Q: An arginine on one of the target's helices sits among several side chains of a nanobody. What are the two molecules doing there? The target is a DUF305 domain-containing protein from Sphingomonas.

Target: MMGRSPILLSLAAALFVTACSGERDEASTGNAAMQMPENGMMTVGTTPAPGDSPATRGYKQSMNDMMANMPAFTGEPDEDFMRQMKVHHGSAIAMAQTELERGTDPEARELAEKIIGEQRAEIAQIDAWLAARKKTP

Starting nanobody: EVQLVESGGGVVQPGGSLRLSCAASGSITNIDFMAWYRQAPGKQRELVALIDNKGSIISADSVKGRFTISRVNAKDTVYLQMNSLRPEDTALYYCYMNVLSGGFITDYWGQGTLVTVSS

Predicted structure:
């Protein structure tokens, strides 16, 4: 790693430098590639935009809803995995539903149907596992 | 706020039948699937059967051919018909409804109804 910052440092710089490194087409400020929303909680790339197609709006909504639904981390590796994977599966199902509503490619639509069925079954499995870690209702 | 209320549990002899029902105390929109789980004393809770919003069903191997999940499309109601009951089916049975609105999951659980299969 001679003559370069550690990967950790370059990762931090690269995240902000996806706004800053190499060729830029901005004539005004270097901040246009990444903006923090006023509340500071927005992911780049999922912000709704006026030109979004109906499918893109659906995919962005699914990702934004997933983040709003994220459970608190417990510090227990298996519990965190299962709780987080449940939320990711909900988002994947919603995205697959958008593909079935808006998409036309047979191969993509077939994958969407497979995702829906398999991930509902996995959510049910996760729910049983999580219930075993709770007190009797 | 909204509660799931199970009914139909009880004591039954081996080989007998019971029908469990579950209704929401209010309206729930965007239900993705409904399910029955059970938890026997000293065991982990397990999925018994699941029915999605298109009527597709998944059932645990231990109950296939004996238990049938169904739903009423006009109401937020799910049923479990339990035939050929065995002592191993003794458990608290819980109703569950999964709501998926966009990418946001909300879980609804019932309090459970006890099924005891004893001679």
């Amino acid at each position: 790693m001679m003559g370069r910052s550690p990967i950790l440092l370059s990762l931090a710089a690269a995240l902000f430098v996806t706004a800053c490194s190499g060729e830029r087409d901005e004539a005004s400020t270097g901040n246009a590639a990444m903006q923090m929303p006023e509340n500071g909680m927005m992911t780049v790339g999922t912000t709704p935009a006026p030109g979004d197609s109906p499918a893109t709006r659906g995919y962005k909504q699914s990702m934004n809803d997933m983040m709003a639904n994220m459970p608190a981390f417990t510090g227990e590796p298996d519990e965190d995995f299962m709780r987080q994977m449940k939320v990711h599966h909900g988002s994947a199902i919603a995205m697959a539903q958008t593909e079935l509503e808006r998409g036309t490619d047979p191969e993509a639509r077939e994958l969407a149907e497979k995702i829906i069925g398999e991930q509902r079954a996995e959510i049910a499995q996760i729910d049983a596992w999580l219930a075993a870690r709770k007190k009797t209702p | 706020e909204v509660q799931l209320v199970e009914s139909g549990g009880g004591v039954v002899q081996p080989g007998g039948s019971l029908r469990l029902s579950c209704a929401a105390s209010g309206s729930i929109t965007n239900i993705d699937f409904m399910a029955w789980y059970r938890q026997a004393p000293g065991k982990q809770r397990e999925l018994v059967a699941l029915i999605d919003n298109k009527g597709s069903i998944i059932s645990a191997d231990s109950v296939k051919g004996r238990f049938t999940i169904s739903r009423v499309n006009a109401k937020d109601t799910v049923y479990l018909q339990m035939n050929s009951l065995r002592p191993e089916d003794t458990a608290l049975y819980y109703c569950y409804m999964n709501v998926l609105s966009g990418g946001f999951i909300t879980d609804y659980w019932g309090q459970g109804t006890l099924v005891t299969v004893s001679s």

A: That arginine, the target's Arg120, forms salt bridges with the binder's Asp32 in CDR1 and Asp52 in CDR2, while CDR3 and the framework cover more of the helical surface. Numbering is sequential along each chain. All structures and all shifts in binding described here are computed, with no measurement to confirm them.

Q: What comes of changing the binder's phenylalanine 33 to leucine, asparagine 53 to tyrosine and phenylalanine 104 to leucine?

A: The predicted effect is strongly negative. In the starting design, Phe33 rests against the target's Arg120 and Ile123, Asn53 only grazes that arginine, and Phe104 in CDR3 covers the target's Asp65, Ala68 and Asn69. The variant has no reliable placement, and no single change can be blamed. The start remains the incumbent, the best design so far, on which each variant is built.

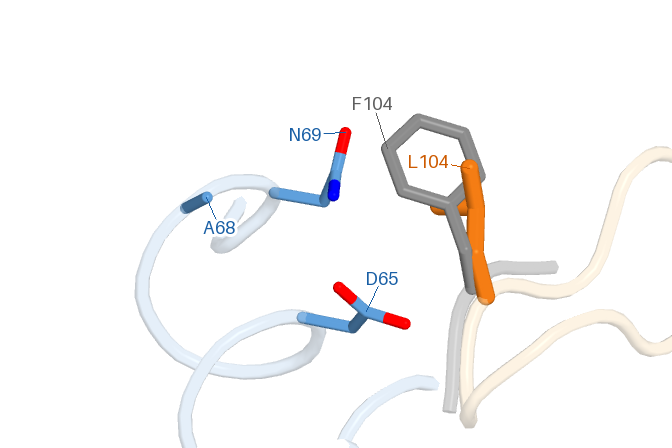
Phenylalanine 104 to leucine, with the old side chain gray, the new one orange, and target Asp65, Ala68 and Asn69 blue. Each close-up shows one of several predicted models, with close polar atoms joined by dashes; a bond that most other predictions lack is treated as absent in the text.

Q: And aspartate 52 to tryptophan?

A: That is predicted to be severely damaging. Asp52 lies against the target's Arg120 and pairs with its charge. Tryptophan is neutral and much larger, so lost attraction, crowding or both may explain why no convincing complex emerges.

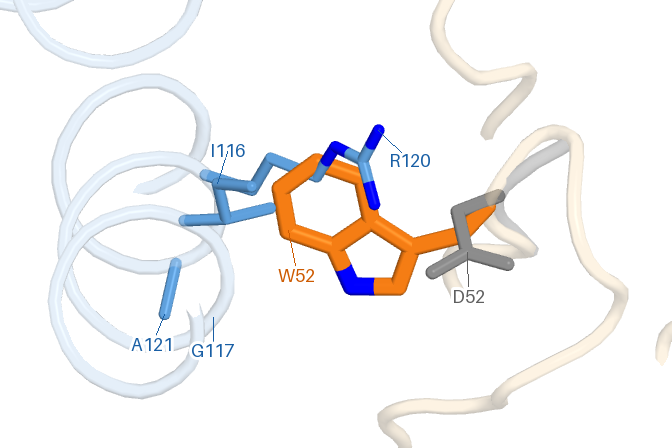
Aspartate 52 to tryptophan, overlaid on the earlier pose near target Gly117, Arg120 and Ala121.

Q: How about phenylalanine 33 to leucine, tyrosine 96 to histidine and glycine 103 to proline?

A: Together they have a large negative predicted effect, leaving the binder's position uncertain. Besides Phe33's packing, the incumbent has CDR3 hydrogen bonds from Tyr96 to the target's Asp127 and from Gly103's backbone to the target's Asp65. Proline restricts the backbone and lacks an amide hydrogen, which could disrupt the latter bond, but its effect is not isolated.

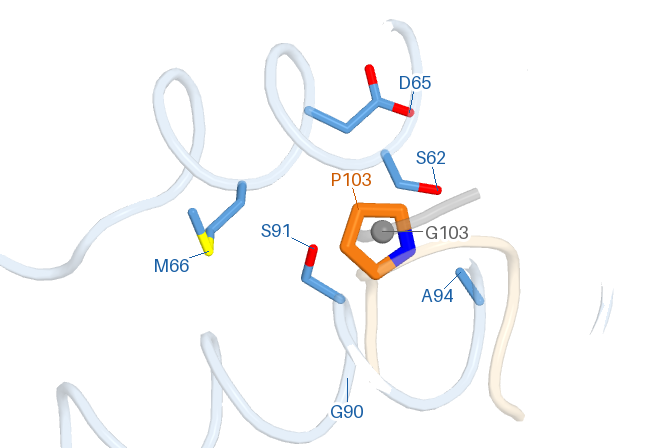
Glycine 103 to proline, with target Ser62, Asp65 and Met66.

Q: What does phenylalanine 104 to glycine do alone?

A: It is predicted to be very damaging. The ring that meets the target's Asp65, Ala68 and Asn69 disappears, and no dependable pose remains. Glycine plausibly both uncovers that surface and loosens the loop.

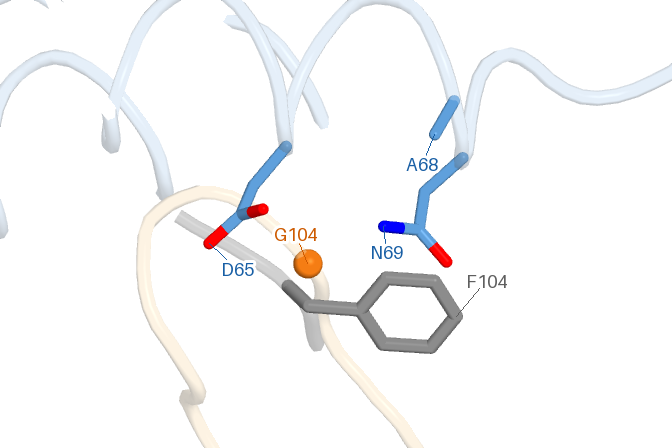
Phenylalanine 104 to glycine, beside target Asp65, Ala68 and Asn69.

Q: Suppose the changes are serine 101 to glycine, glycine 103 to leucine and phenylalanine 104 to valine?

A: The predicted effect is sharply negative. The binder's Ser101 skims the target's Asp65, which Gly103 and Phe104 also engage. Rearranging bulk and flexibility may distort this stretch of CDR3, though without a trustworthy structure the cause stays open.

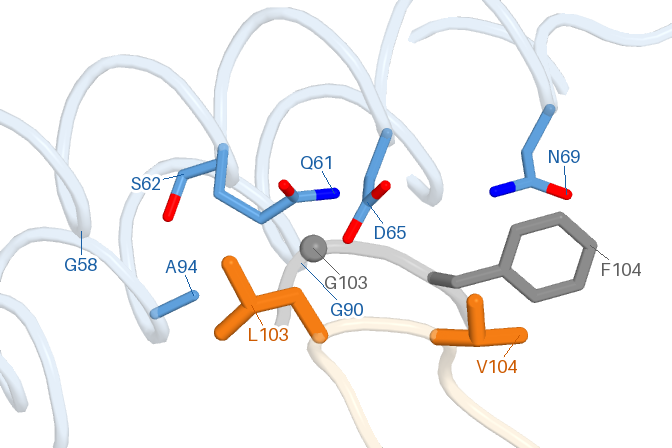
Glycine 103 to leucine and phenylalanine 104 to valine, near target Ser62, Asp65 and Asn69.

Q: And serine 101 to threonine?

A: This is predicted to be tolerated, with no clear gain, so the incumbent stays. Either side chain only brushes the target's Asp65, and threonine's extra methyl group apparently finds little to help or hinder.

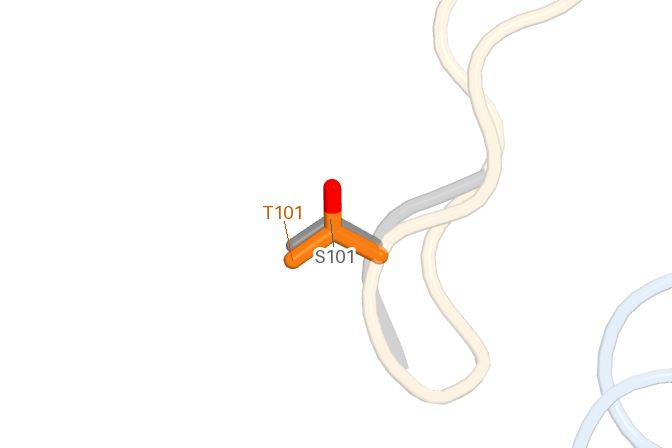
Serine 101 to threonine, with no target residue close enough to draw.

Q: What about glycine 103 to asparagine?

A: Heavy damage is predicted. Gly103 bonds through its backbone to the target's Asp65, whereas the variant cannot be placed with confidence. The loop may need glycine's small size or its unusual backbone angles.

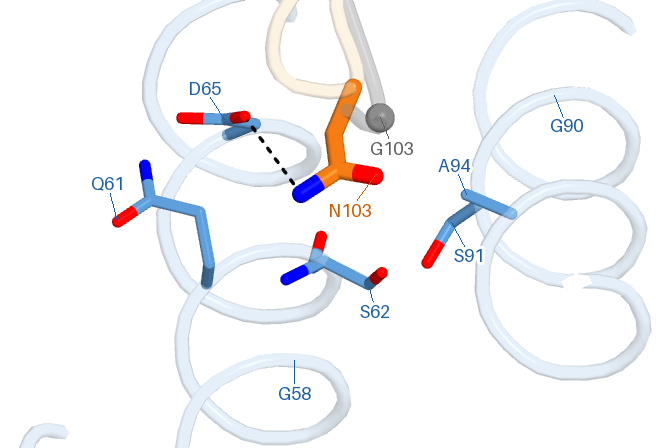
Glycine 103 to asparagine, among target Ser62, Asp65 and Ser91.

Q: How does tyrosine 96 to leucine fare?

A: The predicted effect is about neutral, and the change is not kept. Leucine gives up the hydrogen bond to the target's Asp127 and hardly reaches it. Meanwhile the binder's Ile105 trades the target's Gly90 for Val87 and Ile123. That repacking may compensate, or the bond may contribute little.

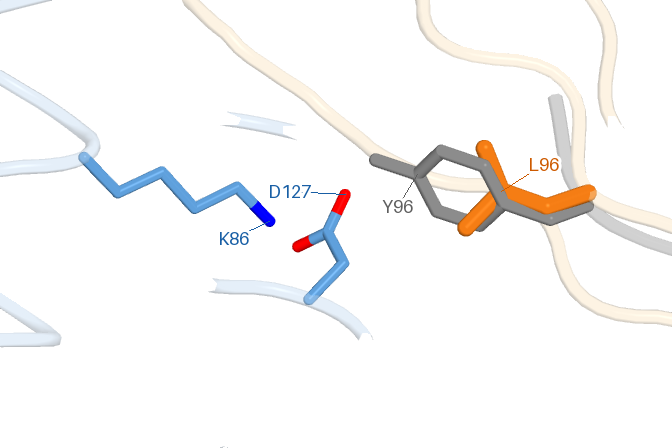
Tyrosine 96 to leucine, with target Lys86 and Asp127.

Q: And glycine 103 to tyrosine?

A: It is predicted to be highly damaging. The incumbent's backbone bond to the target's Asp65 gives way to an unresolved complex. Asparagine and tyrosine each do harm alone, suggesting that this position has little tolerance for a side chain, which also fits the variants carrying proline and leucine.

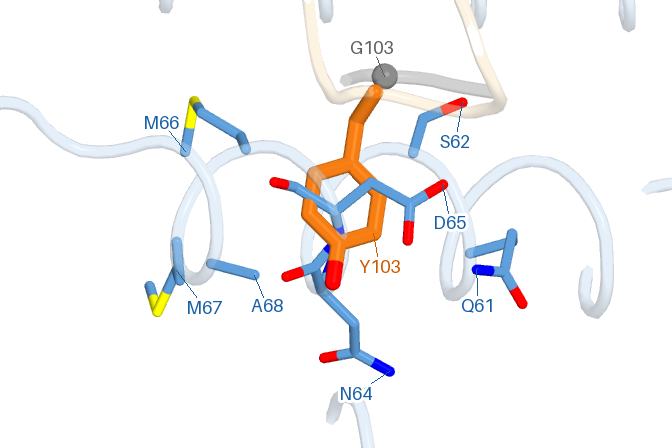
Glycine 103 to tyrosine, overlaid on the earlier pose near target Ser62, Asp65 and Met66.

Q: What follows from asparagine 53 to glutamate, phenylalanine 104 to asparagine and aspartate 107 to serine?

A: The combination is predicted to be advantageous and becomes the incumbent. Glu53 turns a glancing contact with the target's Arg120 into a salt bridge. Asn104 covers less than the ring does, but touches and hydrogen-bonds to the target's Asn69. In CDR3, Asp107 pairs with the target's Lys86 while sitting near the like charge of its Asp127; Ser107 hydrogen-bonds to both, probably relieving repulsion.

The binder's Ile105 also gains contact with the target's Ile123 and loses a backbone bond to the target's Asn69. The credit cannot be divided among the changes, but position 104 evidently need not be aromatic in this setting.

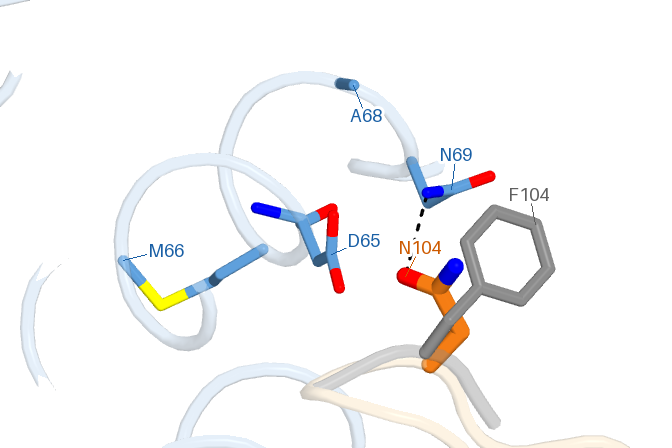
Phenylalanine 104 to asparagine, beside target Asp65, Ala68 and Asn69.

Q: From that incumbent, what about isoleucine 105 to alanine?

A: The predicted effect is strongly negative. Ile105 nestles against the target's Lys86, Gly90 and Ile123, and with alanine no credible pose appears. A lone methyl group is probably too small to fill that space.

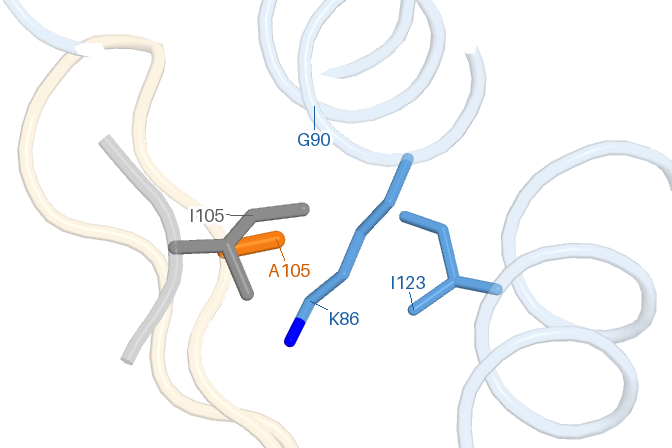
Isoleucine 105 to alanine, facing target Lys86, Gly90 and Ile123.

Q: And isoleucine 105 to valine?

A: Here the predicted effect is positive, and valine is carried forward. It keeps the contact with the target's Lys86 but drops those with Gly90 and Ile123, so the contacts do not explain the gain. Unlike alanine, valine retains isoleucine's branching next to the backbone, which may support the loop's shape.

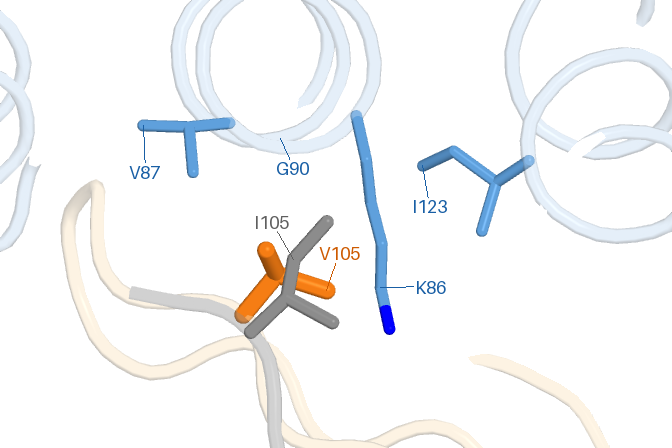
Isoleucine 105 to valine, with target Lys86, Val87, Gly90 and Ile123.

Q: What of serine 56 to threonine, asparagine 104 to glycine and threonine 106 to valine?

A: That variant is predicted to be very damaging. Neither Ser56 in CDR2 nor Thr106 in CDR3 consistently touches the target, while Asn104 leans on the target's Asn69. Glycine at 104 is the likeliest reason the pose becomes unreliable, given its earlier effect alone, although the other changes could contribute.

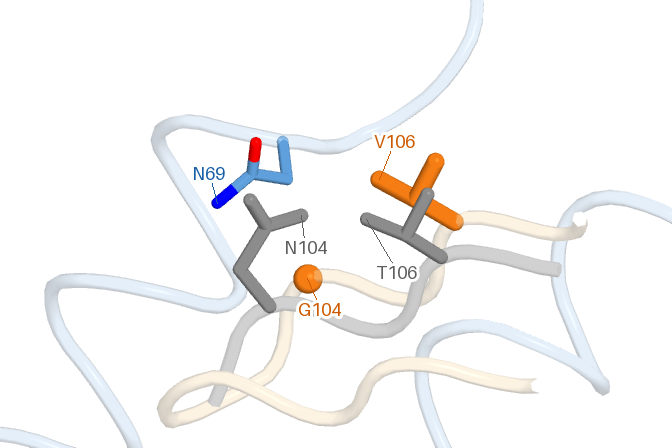
Asparagine 104 to glycine and threonine 106 to valine, near target Asn69.

Q: How about phenylalanine 33 to glutamate?

A: A large negative effect is predicted. The incumbent's Phe33 spans the target's Arg120, Ile123 and Ala124, while the variant has no settled placement. Glutamate could in principle pair with the arginine, but it likely sacrifices packing and puts a charge against nonpolar surface.

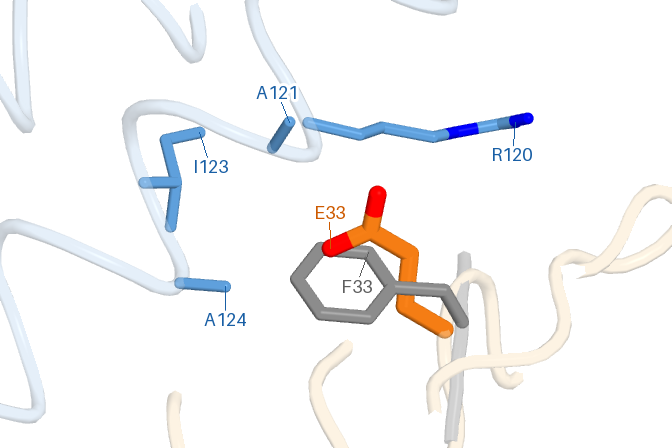
Phenylalanine 33 to glutamate, overlaid on the earlier pose by target Arg120, Ile123 and Ala124.

Q: And aspartate 32 to asparagine?

A: This change is predicted to be advantageous, giving a new incumbent. Asp32 has a salt bridge to the target's Arg120 and a hydrogen bond to its Gln97. Asn32 exchanges these for packing against that arginine and hydrogen bonding to it, including a backbone bond. With the binder's Asp52 and Glu53 already supplying negative charge, a neutral amide may fit better than another acid.

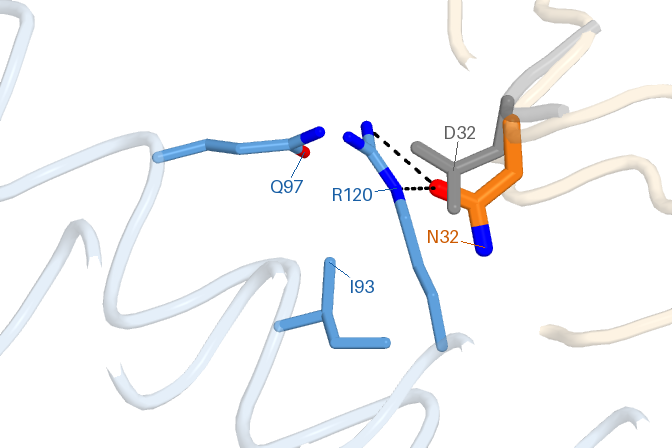
Aspartate 32 to asparagine, with target Ile93, Gln97 and Arg120.

Q: Which design comes out best overall?

A: This incumbent, whose predicted binding is far better than the start's and whose interface is modelled with confidence. It carries aspartate 32 to asparagine, asparagine 53 to glutamate, phenylalanine 104 to asparagine, isoleucine 105 to valine and aspartate 107 to serine.

Final nanobody: EVQLVESGGGVVQPGGSLRLSCAASGSITNINFMAWYRQAPGKQRELVALIDEKGSIISADSVKGRFTISRVNAKDTVYLQMNSLRPEDTALYYCYMNVLSGGNVTSYWGQGTLVTVSS

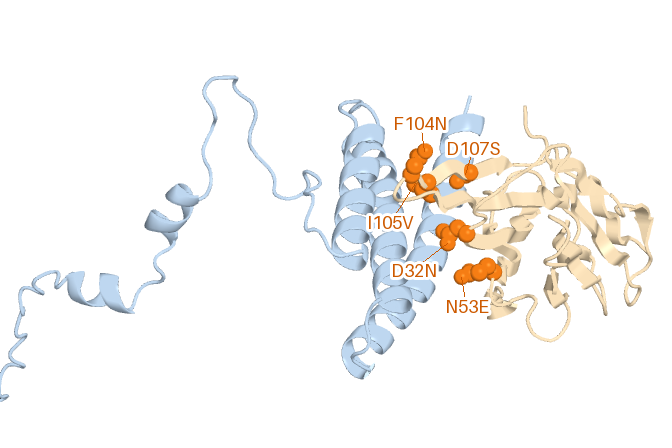
The final complex, with the target pale blue, the binder pale orange, and side chains that differ from the start as orange spheres.

Q: So what does this target want from a binder?

A: The predictions favor surrounding the target's Arg120 with mixed chemistry: acids at binder positions 52 and 53, a neutral amide at 32 and a phenylalanine ring at 33. In CDR3 they favor glycine at 103 by the target's Asp65, a side chain such as asparagine at 104 against its Asn69, valine at 105 against its Lys86, and a small hydroxyl-bearing residue at 107 between its Lys86 and Asp127. The support for Glu53, Asn104 and Ser107 is joint.

The binder's framework residues Tyr37 and Leu47 lie against the target's Ala124, and Leu100 in CDR3 meets the target's Gly90, Ile93 and Ala94, but no variant tests them. Binder positions 96 and 101 show some latitude. The predictions argue against replacing Gly103, putting tryptophan at 52 or glutamate at 33, and shrinking 104 to glycine or 105 to alanine.